User: The target is N-acetylmuramoyl-L-alanine amidase from Bacteroidota.

Target sequence: MKKVDYLIIQSTESGEGIPVTKEDIIDLHTTDKKLGGYGFNRPGIDYLIQPDGAMETLVSEDNPTTVDLWGISEGKEGVLGICKHIAYVGGRTEKEVKSKDSRTTAQIKSLEAIVKFYVLKFPKIQVLGLDEAPAMKGKENPAFSVSIWLEEIGVPEINIFKKIKKE

Starting minibinder: QSFTPEELLRELEEEYGEVVRYYLDEDDPVRPSEKALAGFASFLYEDVAKNPKFKGVTEDDLFRALGVEPR

The two are predicted to dock like this:
Amino acid sequence: MKKVDYLIIQSTESGEGIPVTKEDIIDLHTTDKKLGGYGFNRPGIDYLIQPDGAMETLVSEDNPTTVDLWGISEGKEGVLGICKHIAYVGGRTEKEVKSKDSRTTAQIKSLEAIVKFYVLKFPKIQVLGLDEAPAMKGKENPAFSVSIWLEEIGVPEINIFKKIKKE
Amino acid sequence: QSFTPEELLRELEEEYGEVVRYYLDEDDPVRPSEKALAGFASFLYEDVAKNPKFKGVTEDDLFRALGVEPR
């Protein structure tokens, strides 16, 4: 498995209970911007976690790194390296009017398993929520505090991303 | 490398630790769906297939060790 420096946890920003397939995500992310997509040359997330906890792979590890498709390291210190992105289906209320931690208990269990696998495999990995990246400050994604959640599930402090504040 | 399913599970737990036990804990009120467990097994196999400790282990062997029907 290729070295991973950062594990980014996010949501699909979709309404609770609204189905989202990996094909929907691939289409959204890789469709030309003129046609309403994101214009990425590959999906911007690597793994998708369904409401029943099913883990789906969108980008195999044999592909090159998903180099900063989200712009999370653009001129910002603290997130410079190889990133993997995990998204749970959800992150907004059913009517999509506001953000919500809509993780099912099955999704939480699957997210925990993947996080703990990456911490075991890459002992120096840094785990963070999308909204904890400096360039993504102000985003309401993944709609829960990843750093607090990581402490709750027993991830070592050394693997929990900390924004460098000293200059 | 020849493992019985029980031996393979034990070796998986030793190598990948809490992750494997967490998913297979029958006393956990949150039981993974068959899809979730199959997805986890395939995810884990990406690493197992490249791990010298598990040379010769197939994805089906992994599914059997984790209690998942082979695809």

All structures and binding effects discussed here are computed predictions, not measurements.

Would skipping the binder variant with Glu18Val, Lys35Ala and Asp47Glu mean missing a predicted gain in binding?

Expert: The binder's Glu18 forms a salt bridge with target Lys116, Lys35 rests on target Ala54, and Asp47 meets target Phe117 and pairs with target Lys121. No, predicted binding falls sharply. No reliable pose emerges, so the loss cannot be traced to one substitution. The starting design remains the reference.

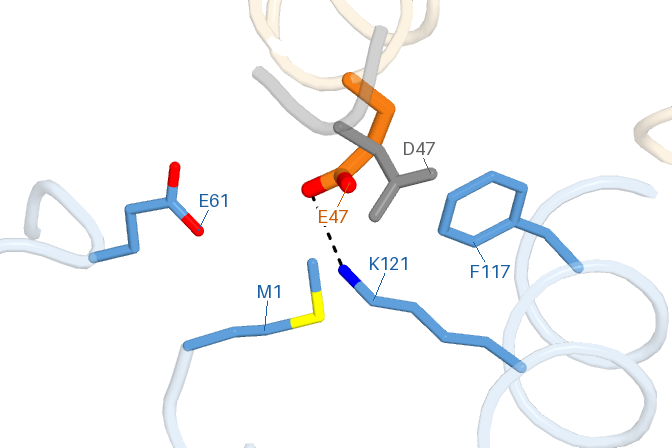
Asp47Glu near target Met1, Glu61, Phe117 and Lys121, with the old side chain gray, the new one orange and target residues blue. Each close-up shows one of several predicted models, with close polar atoms joined by dashes; the discussion ignores those that don't recur across predictions.

User: Does Val30Gln bring about stronger predicted binding than that of the reference?

Expert: Val30, in a binder loop, lies against target Thr105 and Lys109, and its backbone hydrogen-bonds to that lysine. No, modelled binding weakens. Glutamine only grazes Lys109, and binder Tyr23 loses its hydrogen bond to target Ser110. In this setting, the longer polar side chain seems to seat the loop less well.

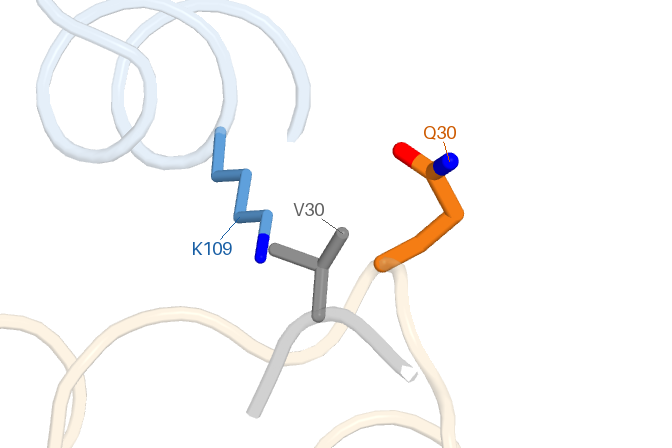
Val30Gln beside target Lys109, with the old binder laid onto the new pose.

User: Does Val19Leu make the modelled association less stable?

Expert: Val19, in the binder's second helix, touches target Lys116 and Phe117. Yes, the association is predicted to be less stable. Leucine keeps Phe117 but trades Lys116 for target Ala113, suggesting that valine's compact shape fits better.

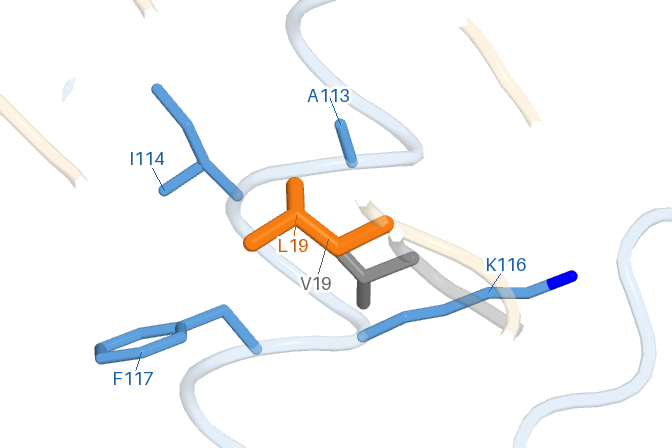
Val19Leu with target Ala113, Ile114, Lys116 and Phe117.

User: Evaluate the effect of Tyr23Asn on computed affinity.

Expert: Tyr23, also in the second helix, hydrogen-bonds to target Ser110 and covers target Ala113. Predicted affinity decreases. Asparagine makes no lasting contact, probably because it is too short. Binder Val19 and Phe40 take up Ala113, but Val19 leaves target Phe117 and binder Tyr22 leaves target Glu112.

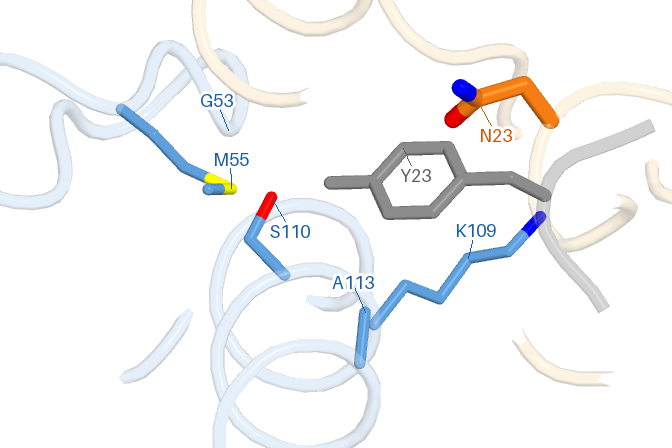
Tyr23Asn with target Gly53, Met55, Lys109, Ser110 and Ala113.

User: What happens to predicted binding with Val30Gly and Phe43Pro?

Expert: Val30 leans on target Thr105 and Lys109, while Phe43, in the binder's third helix, nestles among target Tyr47, Ile114, Phe117 and Tyr118. Computed binding drops steeply, leaving no dependable pose. Proline removes an aromatic ring and may disrupt the helix, and glycine may loosen the loop, but their effects cannot be separated.

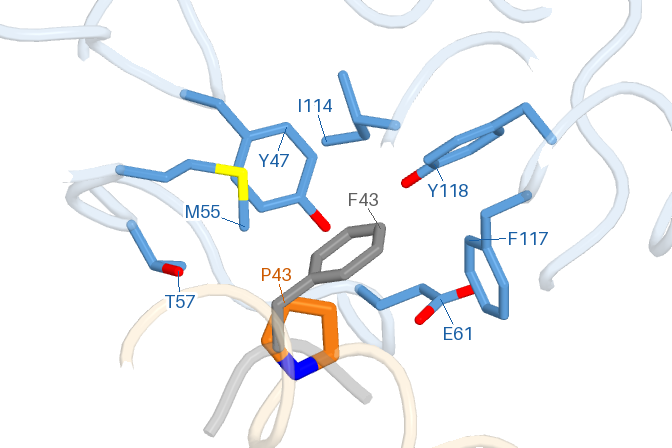
Phe43Pro amid target Tyr47, Met55, Ile114, Phe117 and Tyr118.

User: Would I miss a design predicted to bind better by leaving out the variant with Tyr22Leu, Glu46Ala and Asp47Glu?

Expert: Binder Tyr22 touches and hydrogen-bonds to target Lys109 and Glu112. Glu46 sits near the like-charged target Glu61, and Asp47 contacts target Phe117 and Lys121. No, binding is expected to decline. The pose is too uncertain to say why, but any relief of repulsion at position 46 is not enough to carry this combination.

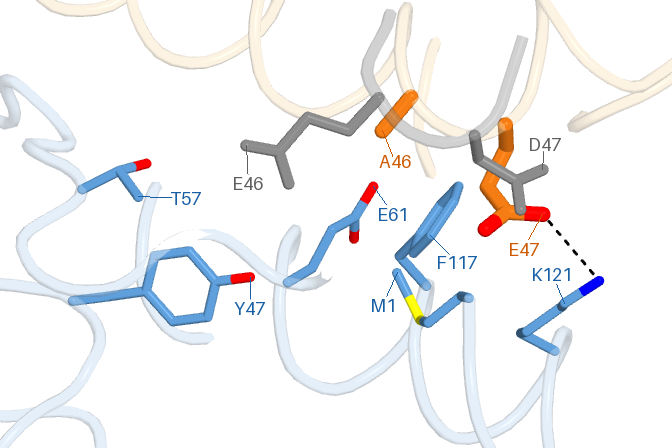
Asp47Glu and Glu46Ala near target Tyr47, Glu61, Phe117 and Lys121.

User: Are Val19Ala, Tyr23Phe and Val30Thr together expected to strengthen binding?

Expert: The old residues touch the target at Lys116 and Phe117, Ser110 and Ala113, and Thr105 and Lys109, respectively. No, predicted binding weakens. Alanine keeps only Phe117, phenylalanine has no steady partner, and threonine just brushes Lys109. Binder Tyr22 and Phe40 gain target Ala113, while Tyr22 stops resting on target Glu112. Several small losses plausibly add up.

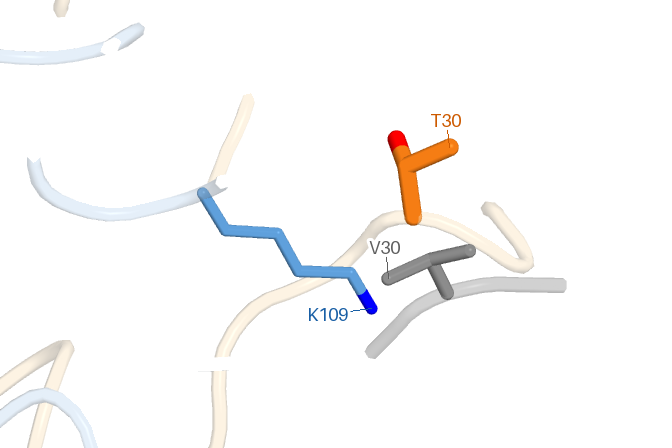
Val30Thr beside target Lys109, with the old binder superimposed on the new pose.

User: Is Phe40Ile predicted to destabilize the association?

Expert: Phe40, in the binder's third helix, rests against target Met55. Yes, the modelled association is less stable. No trustworthy pose shows the new contacts, though a shorter, branched side chain may fill the ring's space poorly.

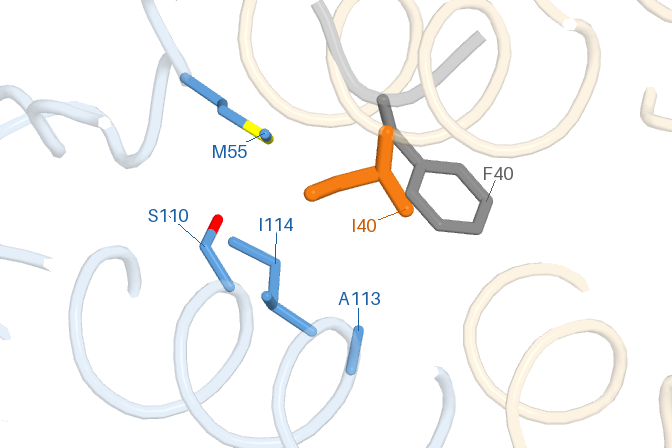
Phe40Ile with target Met55, Ser110, Ala113 and Ile114.

User: How do Phe40Thr and Glu46Arg affect predicted affinity?

Expert: Phe40 contacts target Met55, and Glu46 faces the negative charge of target Glu61. Computed affinity decreases. Arginine forms a salt bridge with Glu61, but threonine scarcely reaches target Met55 and Ile114. Binder Tyr16 also loses target Phe117, and Tyr22 shifts from target Glu112 to Ala113. Lost hydrophobic packing may outweigh the new charge pair.

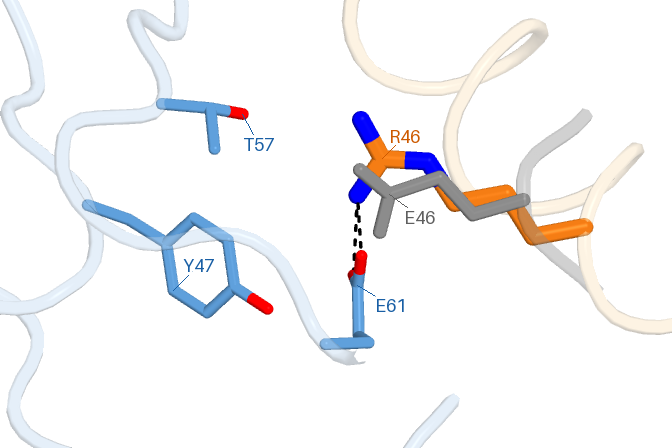
Glu46Arg with target Tyr47, Thr57 and Glu61.

User: What happens to modelled binding in the Gly39Asp variant?

Expert: Gly39, in the binder's third helix, makes only glancing contact with target Met55. Predicted binding rises greatly, and this variant becomes the reference. Aspartate lies against Met55 and hydrogen-bonds to its backbone, probably anchoring the helix where glycine has no side chain to offer.

Elsewhere, binder Tyr22 exchanges target Glu112 for a hydrogen bond to target Ser110 and contact with target Ala113. Binder Asp28 settles against target Lys109, while binder Tyr16 loses target Phe117.

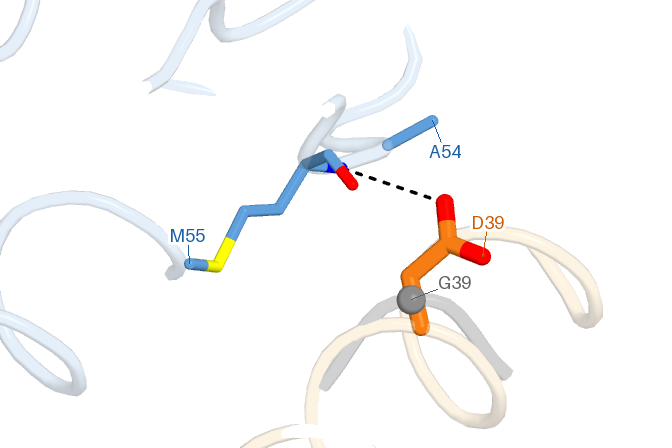
Gly39Asp with target Ala54 and Met55.

User: Would dropping Glu46Asp from the panel mean missing a variant expected to bind better?

Expert: In the new reference, binder Glu46 hardly reaches target Glu61. No, modelled binding declines. Aspartate puts its negative charge close to Glu61, so repulsion is a likely cause.

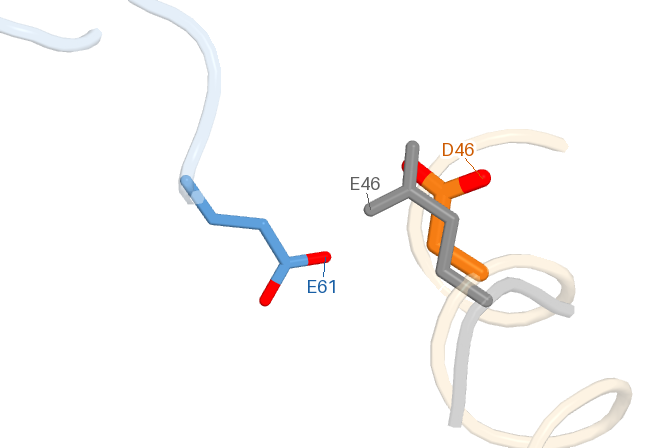
Glu46Asp beside target Glu61.

User: Does Lys50Glu strengthen computed binding?

Expert: Lys50, in the binder's third helix, grazes target Met1. No, predicted binding roughly matches the reference, which stays unchanged. Glutamate hydrogen-bonds to the Met1 backbone, but a bond to a potentially mobile chain end may be worth little.

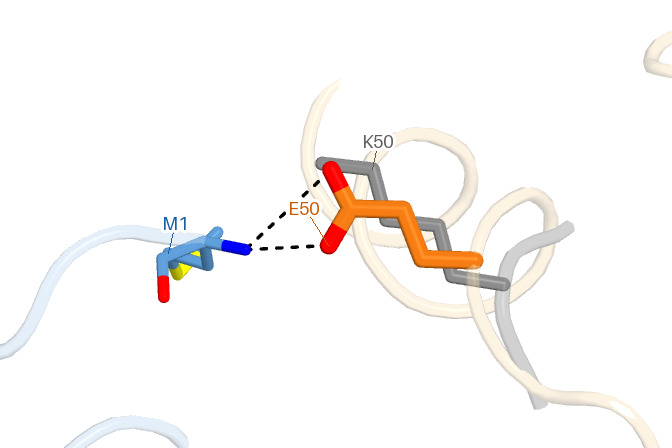
Lys50Glu beside target Met1.

User: Does Asp61Glu make the predicted association less stable?

Expert: The binder's Asp61, in its fourth helix, has no persistent target contact. No, computed stability is about the same, and the reference stands. Glutamate finds no partner either, as expected for a conservative change away from the interface.

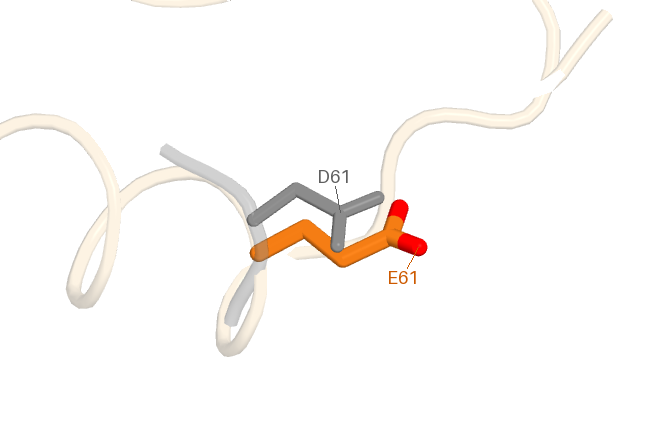
Asp61Glu, with no target residue close enough to draw.

User: Evaluate the effect of Arg64Ala on modelled affinity.

Expert: Binder Arg64, in the same helix, also lacks a steady target partner. There is no discernible effect on predicted affinity, and the substitution is not kept. Alanine stays clear too, suggesting that this positive charge matters little to the interface.

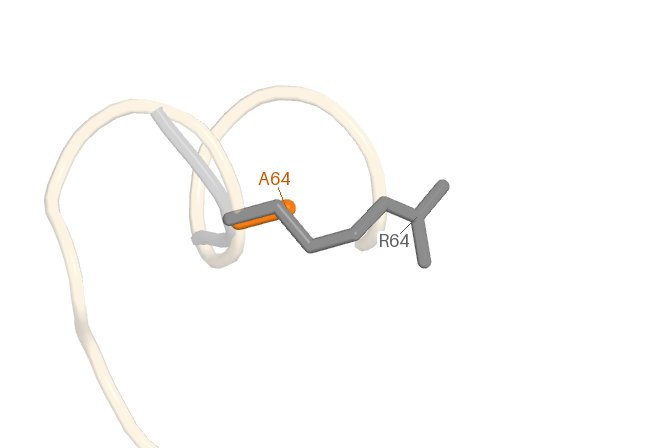
Arg64Ala, with no target residue near enough to show.

User: What happens to computed binding with Tyr22Phe, Asp39Ala and Phe40Leu?

Expert: Tyr22 lies against target Lys109, Ser110 and Ala113, hydrogen-bonding to the serine. Asp39 bonds to the backbone of target Met55, and Phe40 now covers target Ala113 and Ile114. Binding is predicted to fall sharply, with no reliable pose. Removing two hydrogen-bonding groups and a ring probably weakens several anchors, though each one's share is unknown.

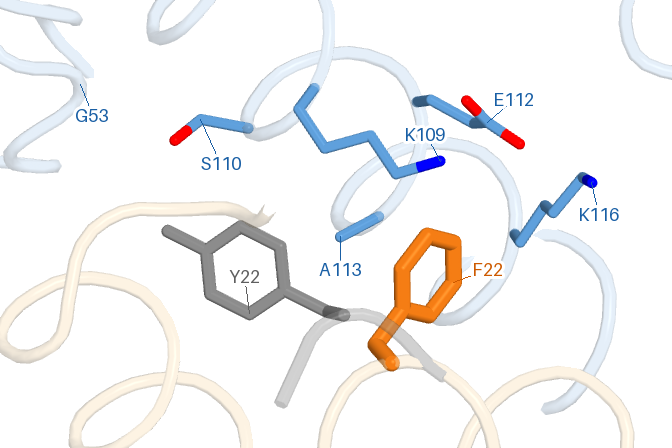
Tyr22Phe near target Lys109, Ser110, Glu112 and Ala113.

User: Would passing over the variant with Phe40Trp, Phe43Trp and Glu46Lys cost me a gain in predicted binding?

Expert: Phe40 sits on target Ala113 and Ile114, Phe43 fits among target Tyr47, Met55, Phe117 and Tyr118, and Glu46 skims target Glu61. No, modelled binding is far weaker. The binder cannot be placed with confidence. The tryptophans may be too bulky, but neither they nor the charge reversal are tested alone.

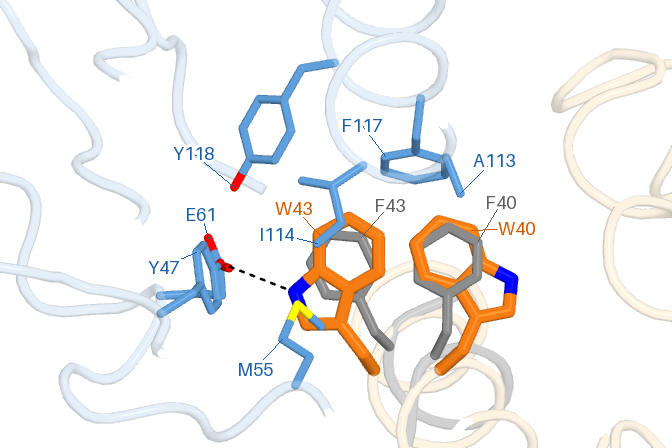
Phe43Trp and Phe40Trp among target Tyr47, Met55, Ala113, Ile114, Phe117 and Tyr118.

User: Do Glu18Asn and Tyr23Phe bring about stronger modelled binding?

Expert: Glu18, in the binder's second helix, forms a salt bridge with target Lys116, while Tyr23 has no steady target contact in this reference. Yes, predicted binding is stronger, and the reference takes on both substitutions. Neither new residue holds onto the target, and binder Pro32 and Ser33 lose target Lys109 and Asp52, respectively. The contacts do not explain the gain.

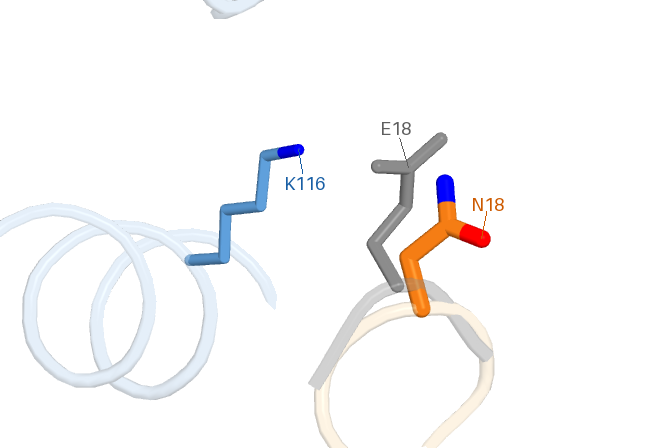
Glu18Asn beside target Lys116.

User: Is Phe43Tyr expected to make the association less stable?

Expert: Binder Phe43 is surrounded by target Tyr47, Met55, Phe117 and Tyr118. Yes, the computed association is much less stable, and no convincing pose remains. Only a hydroxyl is added, so this hydrophobic pocket may lack the room or the hydrogen-bond partner it needs.

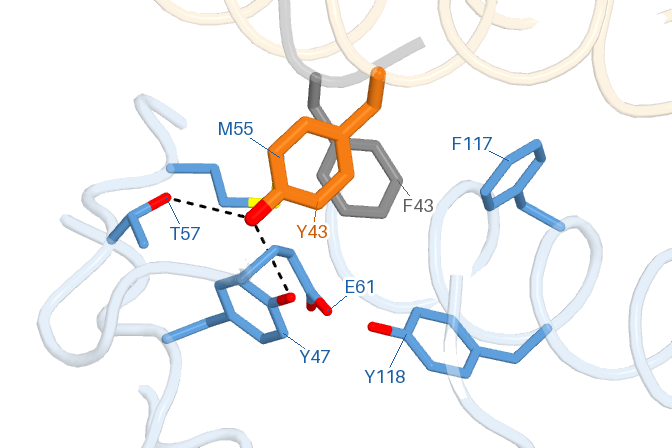
Phe43Tyr amid target Tyr47, Met55, Phe117 and Tyr118.

User: Evaluate the combined effect of Asn18Asp, Val30Gln and Lys50Glu on computed affinity.

Expert: Binder Asn18 has no stable partner, the Val30 backbone hydrogen-bonds to target Lys109, and Lys50 now pairs with target Asp62. Predicted affinity increases, making this variant the reference. Aspartate restores a salt bridge to target Lys116, glutamine touches and hydrogen-bonds to target Thr105, and glutamate brushes target Met1. Target Lys109 also gains a salt bridge from binder Asp25 and contact with binder Pro32.

These polar links plausibly help, but no single substitution earns the credit. Alone in earlier references, Val30Gln lowers predicted binding and Lys50Glu is neutral, so context may matter.

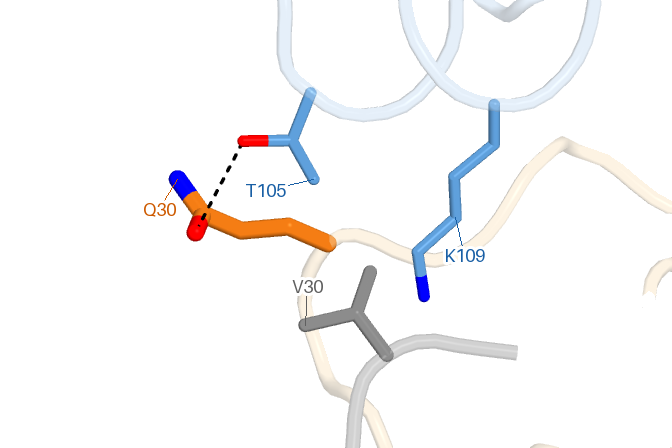
Val30Gln with target Thr105 and Lys109.

User: Which design is best overall, and what does this target want from a binder?

Expert: The current reference is best, with predicted binding far stronger than at the start. It differs from the starting design by Glu18Asp, Tyr23Phe, Val30Gln, Gly39Asp and Lys50Glu.

Its sequence: QSFTPEELLRELEEEYGDVVRYFLDEDDPQRPSEKALADFASFLYEDVAENPKFKGVTEDDLFRALGVEPR

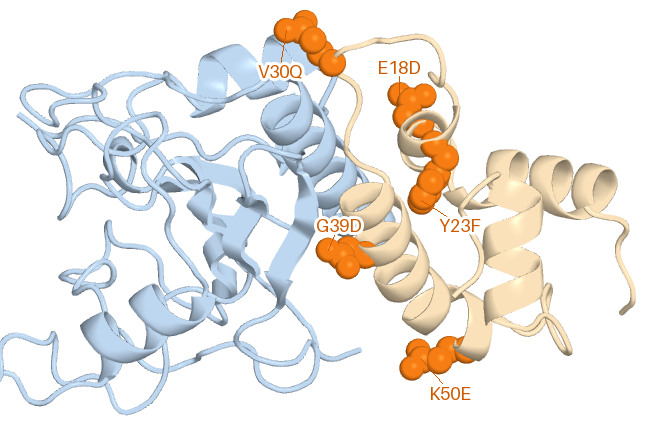
The final complex, with the target pale blue, the binder pale orange and side chains that differ from the start as orange spheres.

The predictions favor a closely fitted hydrophobic core: binder Phe43 among target Tyr47, Met55, Phe117 and Tyr118, binder Phe40 over target Ala113 and Ile114, and a compact binder Val19 against target Lys116 and Phe117. Beside it they favor aspartate at binder position 39, bonding to the backbone of target Met55, which is the clearest gain from a single substitution.

Around that core, the best model pairs acidic binder residues with target lysines: Asp18 with Lys116, Asp25 and Asp28 with Lys109, and Asp47 with Lys121. Binder Tyr22, Gln30 and Ser33 hydrogen-bond to target Ser110, Thr105 and Asp52, respectively, although the individual value of these polar contacts is unproven.

The predictions argue against a hydroxyl on binder Phe43, isoleucine at 40, leucine at 19, and aspartate at 46 near target Glu61. Above all, they favor keeping both core phenylalanines, since every variant that replaces either one is predicted to bind less well.